Single substitutions in a nanobody designed against a Novosphingobium DUF1905 protein

Target, a DUF1905 domain-containing protein from Novosphingobium: MSEREEVTFTGKVWIWQARSGEKPMRWFFVSITGAPAAELKLASLGLTAGFGSLAVRATIGTTTWRTSIFPQRETGGWLLPLKAQVRKREKIEEGSQINVSLEI

Starting binder, a nanobody (VHH) of 117 residues: EVQLVESGGGLVQPGRSLTLSCAASGSLSDKYVVGWYRQAPGKQRELVAAILPGVINYADSVKGRFTISRDNAKNSIYLQMNSLRPEDTALYYCARALIGDPDYVYWGQGTQVTVSS

Predicted structure:
């Protein structure tokens, strides 16, 4: 059984913003499309958790952290959420182009 | 601790419609992915529809027939099911998880949908 699979990609950071209710919450994402997304789909077989999510170790620059990616079934892609600590450390903002490595 | 209570299930004829509702005892904020699963007898529980920030996902078998929505003011999630088929017969569960930690899914007790002549 393979212990790890690594997938790399580049992507542009975008924001989703809550539209109502309490204090507005913004989510920073990068979308995974194309060949990297297909590789992740194959690697995810038998390993997905709640809502089709896949647990990964993500690396951007010098920062590595554990997180999950979520499928975008309309596109066959995935979403990688970027938490505040990672964004601060790597100086990531909306529109940033980032190079990401995911280990499964 | 949040409680999720499903309602709206029942027996319907093929081709008809039902609306399922899920009331949450706590606030449903945008830090949660929310959705509906279903489980037919002898089969594995499967994801039907999910809402997360910026994305709505549907299982291929229900796309175009089912619509998920949420009403933040009522702390509720809905599933509109149109053009129901016998294979949609299942126990339907409302579910949620933290987007940052989706390993632990909280479930309701389920509401039965039976599609039969």
């Amino acid at each position: 059984m393979s212990e790890r699979e690594e997938v790399t990609f580049t992507g542009k950071v975008w924001i989703w913003q809550a539209r109502s209710g309490e204090k507005p919450m913004r989510w920073f994402f990068v979308s995974i499309t194309g060949a990297p997304a297909a590789e992740l789909k194959l690697a995810s077989l038998g390993l997905t958790a709640g809502f089709g999510s896949l647990a990964v170790r993500a690396t951007i620059g010098t920062t590595t952290w554990r997180t999950s990616i979520f499928p975008q079934r309309e596109t066959g892609g995935w979403l990688l959420p970027l938490k505040a600590q990672v964004r601060k450390r790597e100086k990531i903002e909306e529109g940033s182009q980032i190079n990401v490595s995911l280990e499964i | 601790e949040v409680q999720l209570v499903e309602s709206g299930g029942g027996l319907v004829q093929p081709g008809r419609s039902l609306t399922l509702s899920c009331a949450a005892s706590g606030s449903l904020s945008d830090k949660y992915v929310v959705g509906w699963y279903r489980q037919a007898p002898g089969k594995q529980r499967e994801l039907v529809a999910a809402i997360l920030p910026g994305v709505i996902n549907y299982a291929d078998s229900v796309k175009g027939r089912f619509t998920i929505s949420r009403d933040n003011a009522k702390n509720s999630i809905y599933l509109q099911m149109n053009s129901l088929r016998p294979e949609d017969t299942a126990l339907y569960y409302c579910a949620r998880a933290l987007i940052g930690d989706p390993d632990y899914v909280y479930w309701g007790q389920g509401t039965q949908v039976t599609v039969s002549s």

The site on the target combined strands bearing the aromatic residues W16, W27, F29 and F70 with loops bearing M25, F51 and R73. In the starting complex, binder P53 lay against target W16, W27 and F29, while binder L52, I99 and P102 met target F70. Binder V33, Y37, L47, A50 and A97 gathered around target F51. Residues are numbered sequentially along each chain, not by an antibody scheme. Every structure, and every gain, loss or lack of effect, was computed rather than measured. Each variant was made from and compared with the working design, the best binder up to that point.

Carrying P to M at position 53, the binder was predicted to bind far more weakly than the starting design. The CDR2 proline had rested against target W16, W27 and F29, whereas the methionine variant could not be placed reliably on the target. A compact, rigid ring probably suited this aromatic patch better than a long, flexible chain.

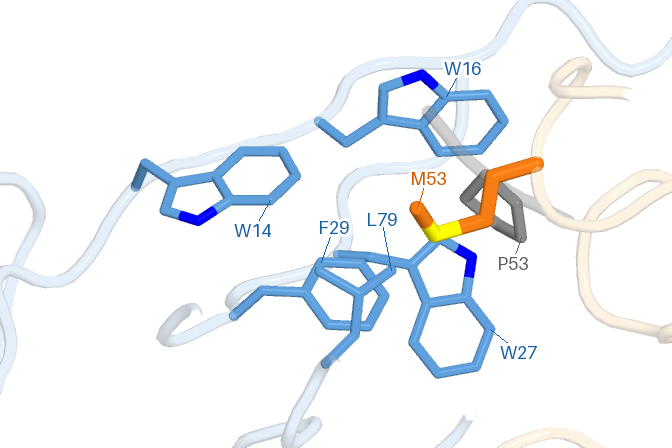
P to M at binder position 53, with the old side chain in gray, the new one in orange, and target W14, W16, W27, F29 and L79 in blue. In every panel, a dashed line is a polar contact in that particular model; the text goes by what most predictions agree on, which may be fewer bonds.

In the variant with G to Q at position 54, predicted recognition of the target was much poorer. This CDR2 glycine had only grazed target W16, and with glutamine no dependable binding arrangement emerged. Glycine can adopt backbone angles that strain other residues, and the loop may have needed that freedom.

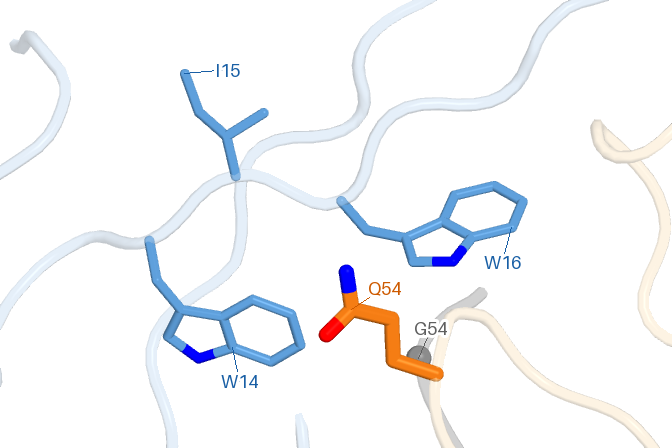
G to Q at binder position 54, near target W14, I15 and W16.

When K to R at position 31 was introduced, the modelled complex was tighter. Both side chains lay against target M25 from CDR1, so no new partner explained the gain, although the broad, flat guanidinium group of arginine may have covered the methionine better. R31 entered the working design.

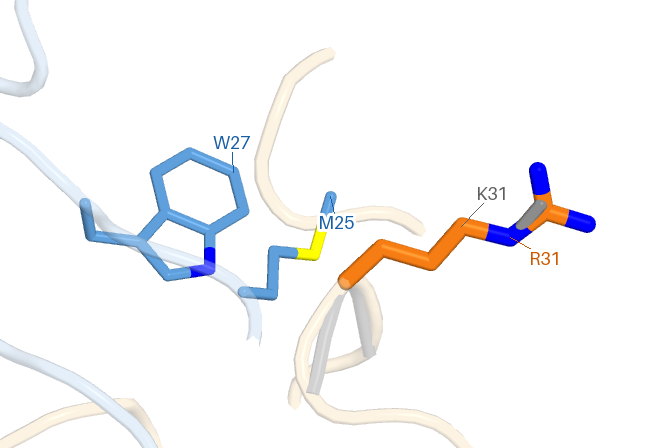
K to R at binder position 31, with target M25 and W27.

Putting G to F at position 100 into the binder raised its predicted affinity. The CDR3 glycine had made no lasting contact, but phenylalanine reached target W27, P81 and K83. Elsewhere, binder P102 gained a backbone-to-backbone hydrogen bond with target G50, and binder D30 lost its backbone hydrogen bond to target W27. The phenyl ring probably helped by covering nonpolar surface on the tryptophan, the proline and the aliphatic stem of the lysine. F100 was carried forward.

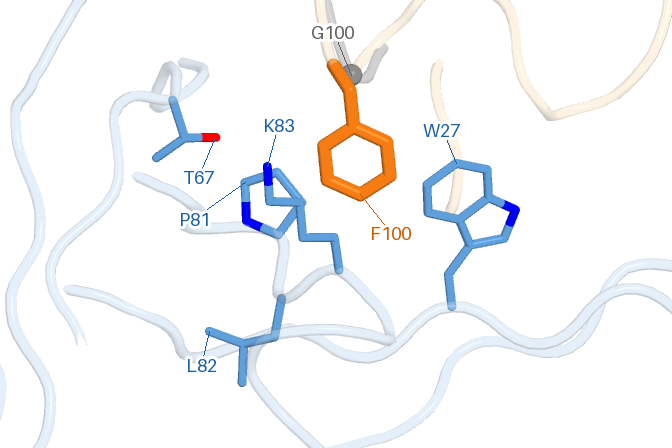
G to F at binder position 100, with target W27, T67, P81, L82 and K83.

The binder received N to E at position 57, and the computed outcome was a decline in binding. The CDR2 asparagine had hydrogen bonded to the backbone of target P71 and R73. Glutamate kept the bond and packing with R73 but lost the bond to P71, plausibly because a carboxylate cannot donate a hydrogen bond as an amide can. Other contacts shifted too: binder D30 regained its bond to target W27, but both it and binder P53 came away from target W16. N57 was retained.

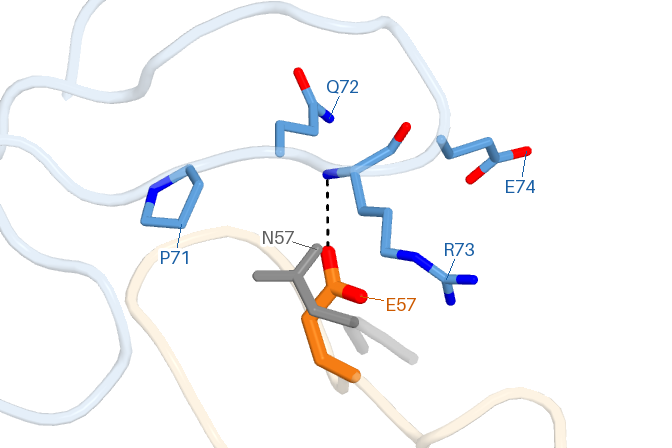
N to E at binder position 57, with target P71, Q72, R73 and E74.

Carrying P to Q at position 53, the binder was expected to be much weaker than the working design. Its position on the target became uncertain, so no new contacts could be assigned. A flexible, polar side chain was presumably a poor replacement for proline against the rings of target W16, W27 and F29.

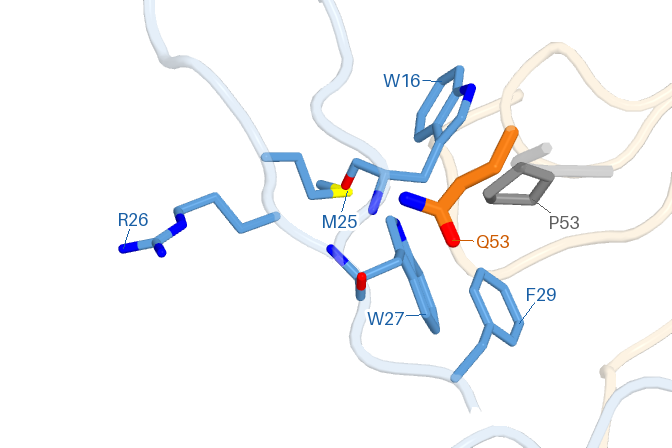
P to Q at binder position 53, with the variant laid onto the earlier design's pose beside target W16, M25, R26, W27 and F29.

In the variant with Y to N at position 104, recognition of the target was predicted to be better. Neither residue at this CDR3 position touched the target consistently, although binder D30 recovered its backbone hydrogen bond to target W27. The benefit may have been indirect, perhaps through loop conformation, but the contacts did not establish a cause. N104 joined R31 and F100 in the working design.

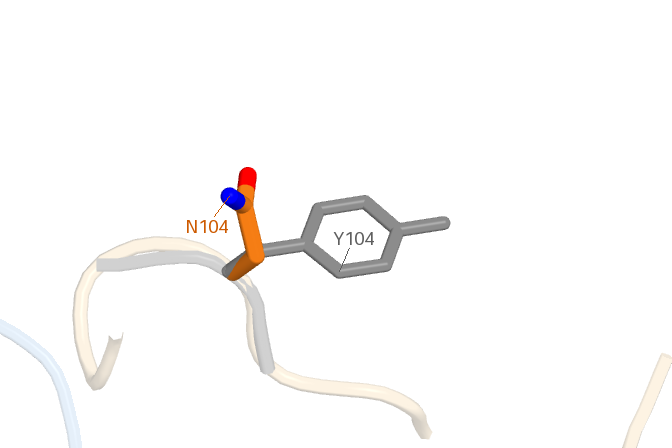
Y to N at binder position 104, with no target residue close enough to be drawn.

When Y to K at position 58 was introduced, the computed complex was weaker. The CDR2 tyrosine had formed a backbone hydrogen bond with target R73, whereas lysine only brushed that residue. Placing a positive charge near the arginine may have discouraged the close approach that the bond required. Y58 stayed.

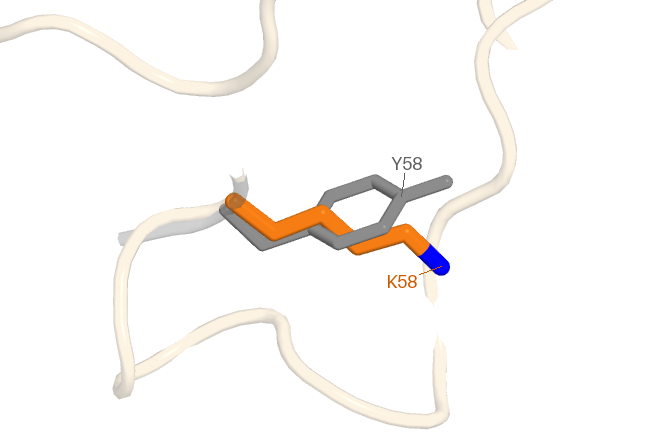
Y to K at binder position 58, with no target residue within drawing range.

Putting G to M at position 54 into the binder lowered its predicted affinity. Glycine had lain at the fringe of target W14, W16, Q72 and L79. Methionine settled against target W14, W16, F29 and L79, but neighbouring binder P53 lost its contact with F29. The added nonpolar packing may explain why methionine was less damaging than glutamine had been, yet both results suggested that a long side chain here disturbed the seating of the loop.

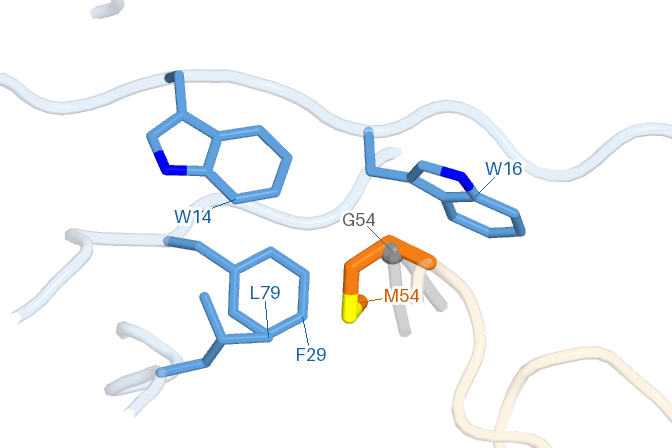
G to M at binder position 54, with target W14, W16, F29 and L79.

The substitution F to T at position 100 was made, and modelled binding declined. Where phenylalanine had spanned target W27, P81 and K83, threonine scarcely reached W27, and binder V33 also lost contact with target F70. Together with the earlier comparison against glycine, this suggested that the position needed a side chain large enough to cover the patch. F100 was kept.

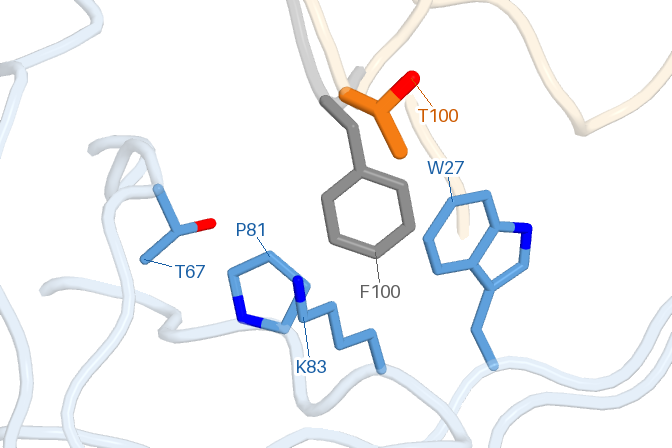
F to T at binder position 100, with target W27, T67, P81 and K83.

Carrying I to W at position 99, the binder was predicted to be far weaker than the working design. The CDR3 isoleucine had bridged target W27 and F70. Tryptophan kept W27 but exchanged F70 for target P81. Binder V33 also lost target F70, and binder D30 gave up target W16 and its bond to W27 while picking up target A18. The indole was probably too bulky for the space between the target's aromatic rings.

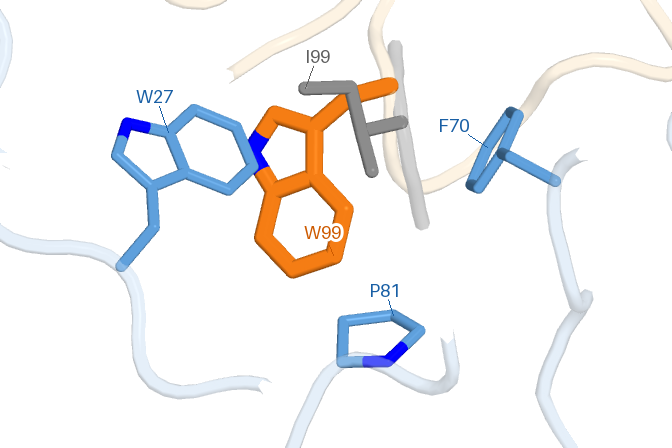
I to W at binder position 99, with target W27, F70 and P81.

In the variant with P to S at position 53, computed recognition was much poorer. Serine still touched target W16 and F29 but no longer W27. New contacts from binder R31 to target W27 and from binder I99 to target P81 did not compensate. Small size alone seemed insufficient, probably because serine brought a hydroxyl into a nonpolar patch and lacked the backbone restraint of proline.

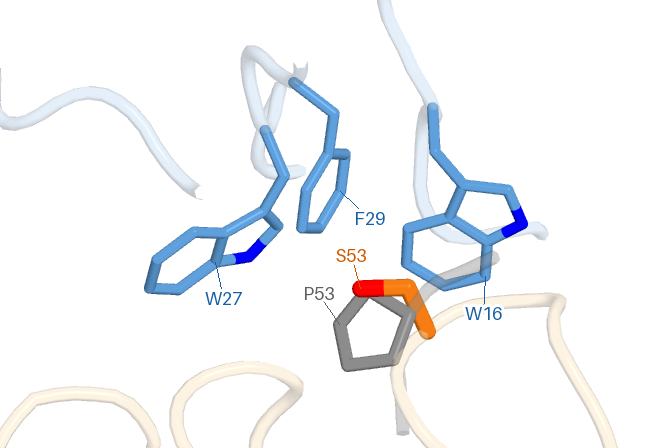
P to S at binder position 53, with target W16, W27 and F29.

When R to I at position 31 was introduced, the predicted complex was weaker. Isoleucine preserved the contact with target M25 and added one with target W27, while binder D30 gained target A18, so the contacts did not account for the loss. A long, charged side chain may have suited this part of CDR1 better than a branched hydrophobic one. R31 remained.

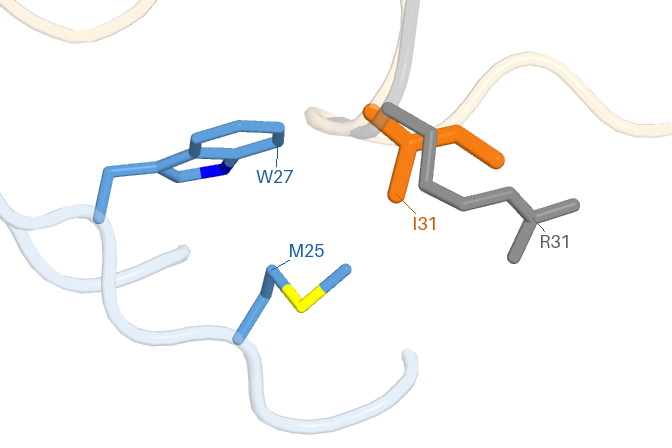
R to I at binder position 31, with target M25 and W27.

Putting D to E at position 30 into the binder left its predicted affinity about the same. Glutamate kept this CDR1 position's packing against target W16 and its backbone hydrogen bond to target W27, and also reached target M25. The extra methylene appeared to be tolerated without clear benefit, and the working design kept D30.

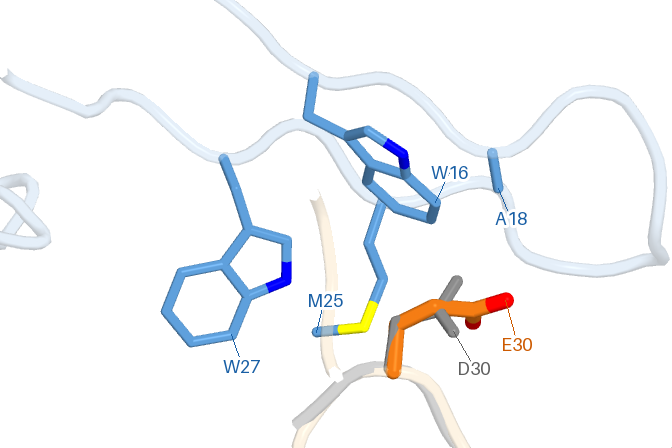
D to E at binder position 30, with target W16, A18, M25 and W27.

The binder was given D to Y at position 103, with essentially no change in computed binding. The CDR3 aspartate had only skimmed target A49. Tyrosine lay against target A49 and A55, but binder V105 lost its contact with target F51. The gain and the loss may have cancelled, and the substitution was not adopted.

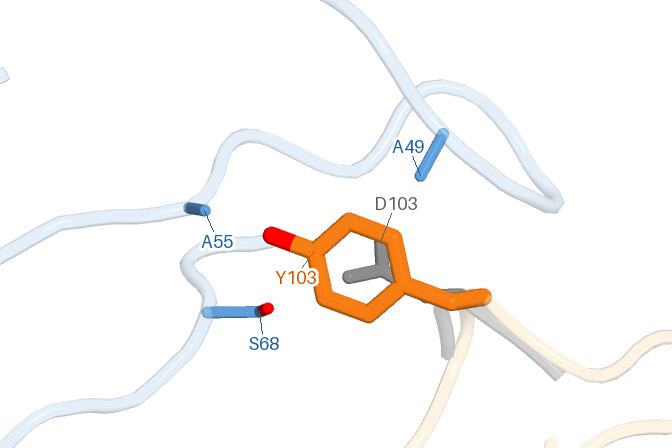
D to Y at binder position 103, with target A49, A55 and S68.

Carrying P to A at position 53, the binder was expected to be weaker than the working design. Like proline, alanine touched target W16, W27 and F29. Binder L52 gained target F29, but binder V33 lost target F70 and binder V55 lost target Q72. The penalty was smaller than with methionine, glutamine or serine, suggesting that a small nonpolar residue reproduced part of the fit of proline but not its control of loop shape.

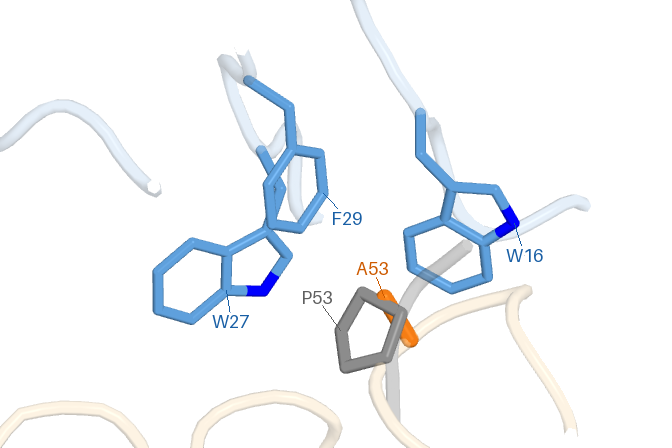
P to A at binder position 53, with target W16, W27 and F29.

In the variant with G to A at position 35, predicted recognition was far poorer. Glycine, at the end of CDR1, had made only marginal contact with target F51, and the added methyl group met that residue directly. Binder Y37 then stopped packing against F51, and binder P102 lost both its hydrogen bond with target G50 and its contact with target S53. The glycine probably left room that the target's phenyl ring needed, and it was retained.

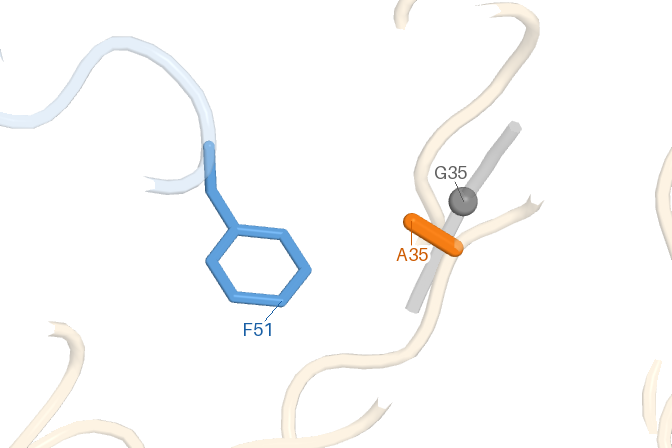
G to A at binder position 35, with target F51.

When N replaced P at position 53, the complex was predicted to be much weaker. Proline's seat on target W16, W27 and F29 gave way to a model with no trustworthy binding geometry. Asparagine is shorter than glutamine but similarly polar, and the result again pointed to a need for a compact, nonpolar and preferably rigid residue.

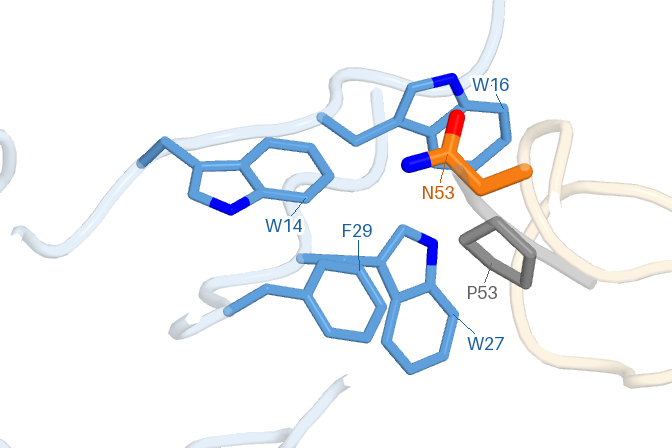
P to N at binder position 53, with target W14, W16, W27 and F29.

The best design overall carried K to R at position 31, G to F at position 100 and Y to N at position 104. It was predicted to bind far better than the starting design, and its interface was modelled with confidence.

Final binder: EVQLVESGGGLVQPGRSLTLSCAASGSLSDRYVVGWYRQAPGKQRELVAAILPGVINYADSVKGRFTISRDNAKNSIYLQMNSLRPEDTALYYCARALIFDPDNVYWGQGTQVTVSS

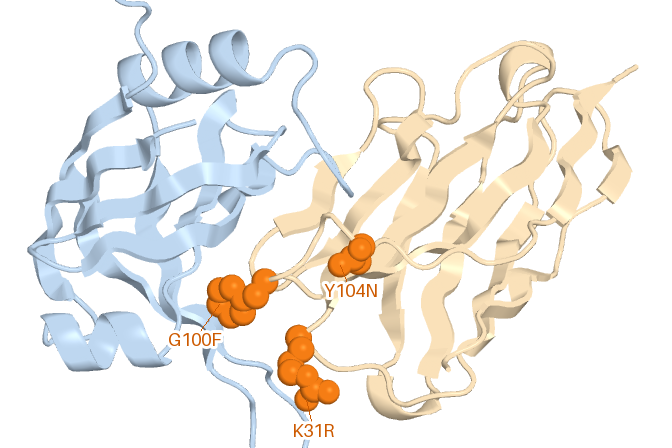
The whole final complex, with the target in pale blue, the binder in pale orange and the side chains that differ from the start as orange spheres.

Taken together, the predictions favored a binder that fitted the target's aromatic residues closely without crowding them. They favored proline at binder position 53 against target W16, W27 and F29, isoleucine at 99 across target W27 and F70, and a large aromatic side chain, phenylalanine, at 100 over target W27, P81 and K83. Target F51 was enclosed by binder V33, Y37, L47, A95, A97 and V105, which were not varied, with glycine at 35 apparently leaving it room. At the polar edge, binder N57 and Y58 were preferred, probably for their hydrogen bonds around target P71 and R73, and binder D60 formed a salt bridge with that arginine. Arginine was favored at binder position 31 and asparagine at 104, for reasons the contacts left unclear, while positions 30 and 103 tolerated the substitutions tried.

The predictions argued against polar or long residues at binder position 53, added side chains at 35 and 54, tryptophan at 99, small residues at 100, glutamate at 57 and lysine at 58. Extra contact alone was a poor guide, since several substitutions that touched new target surface also cost existing contacts and left predicted binding no better or worse than before.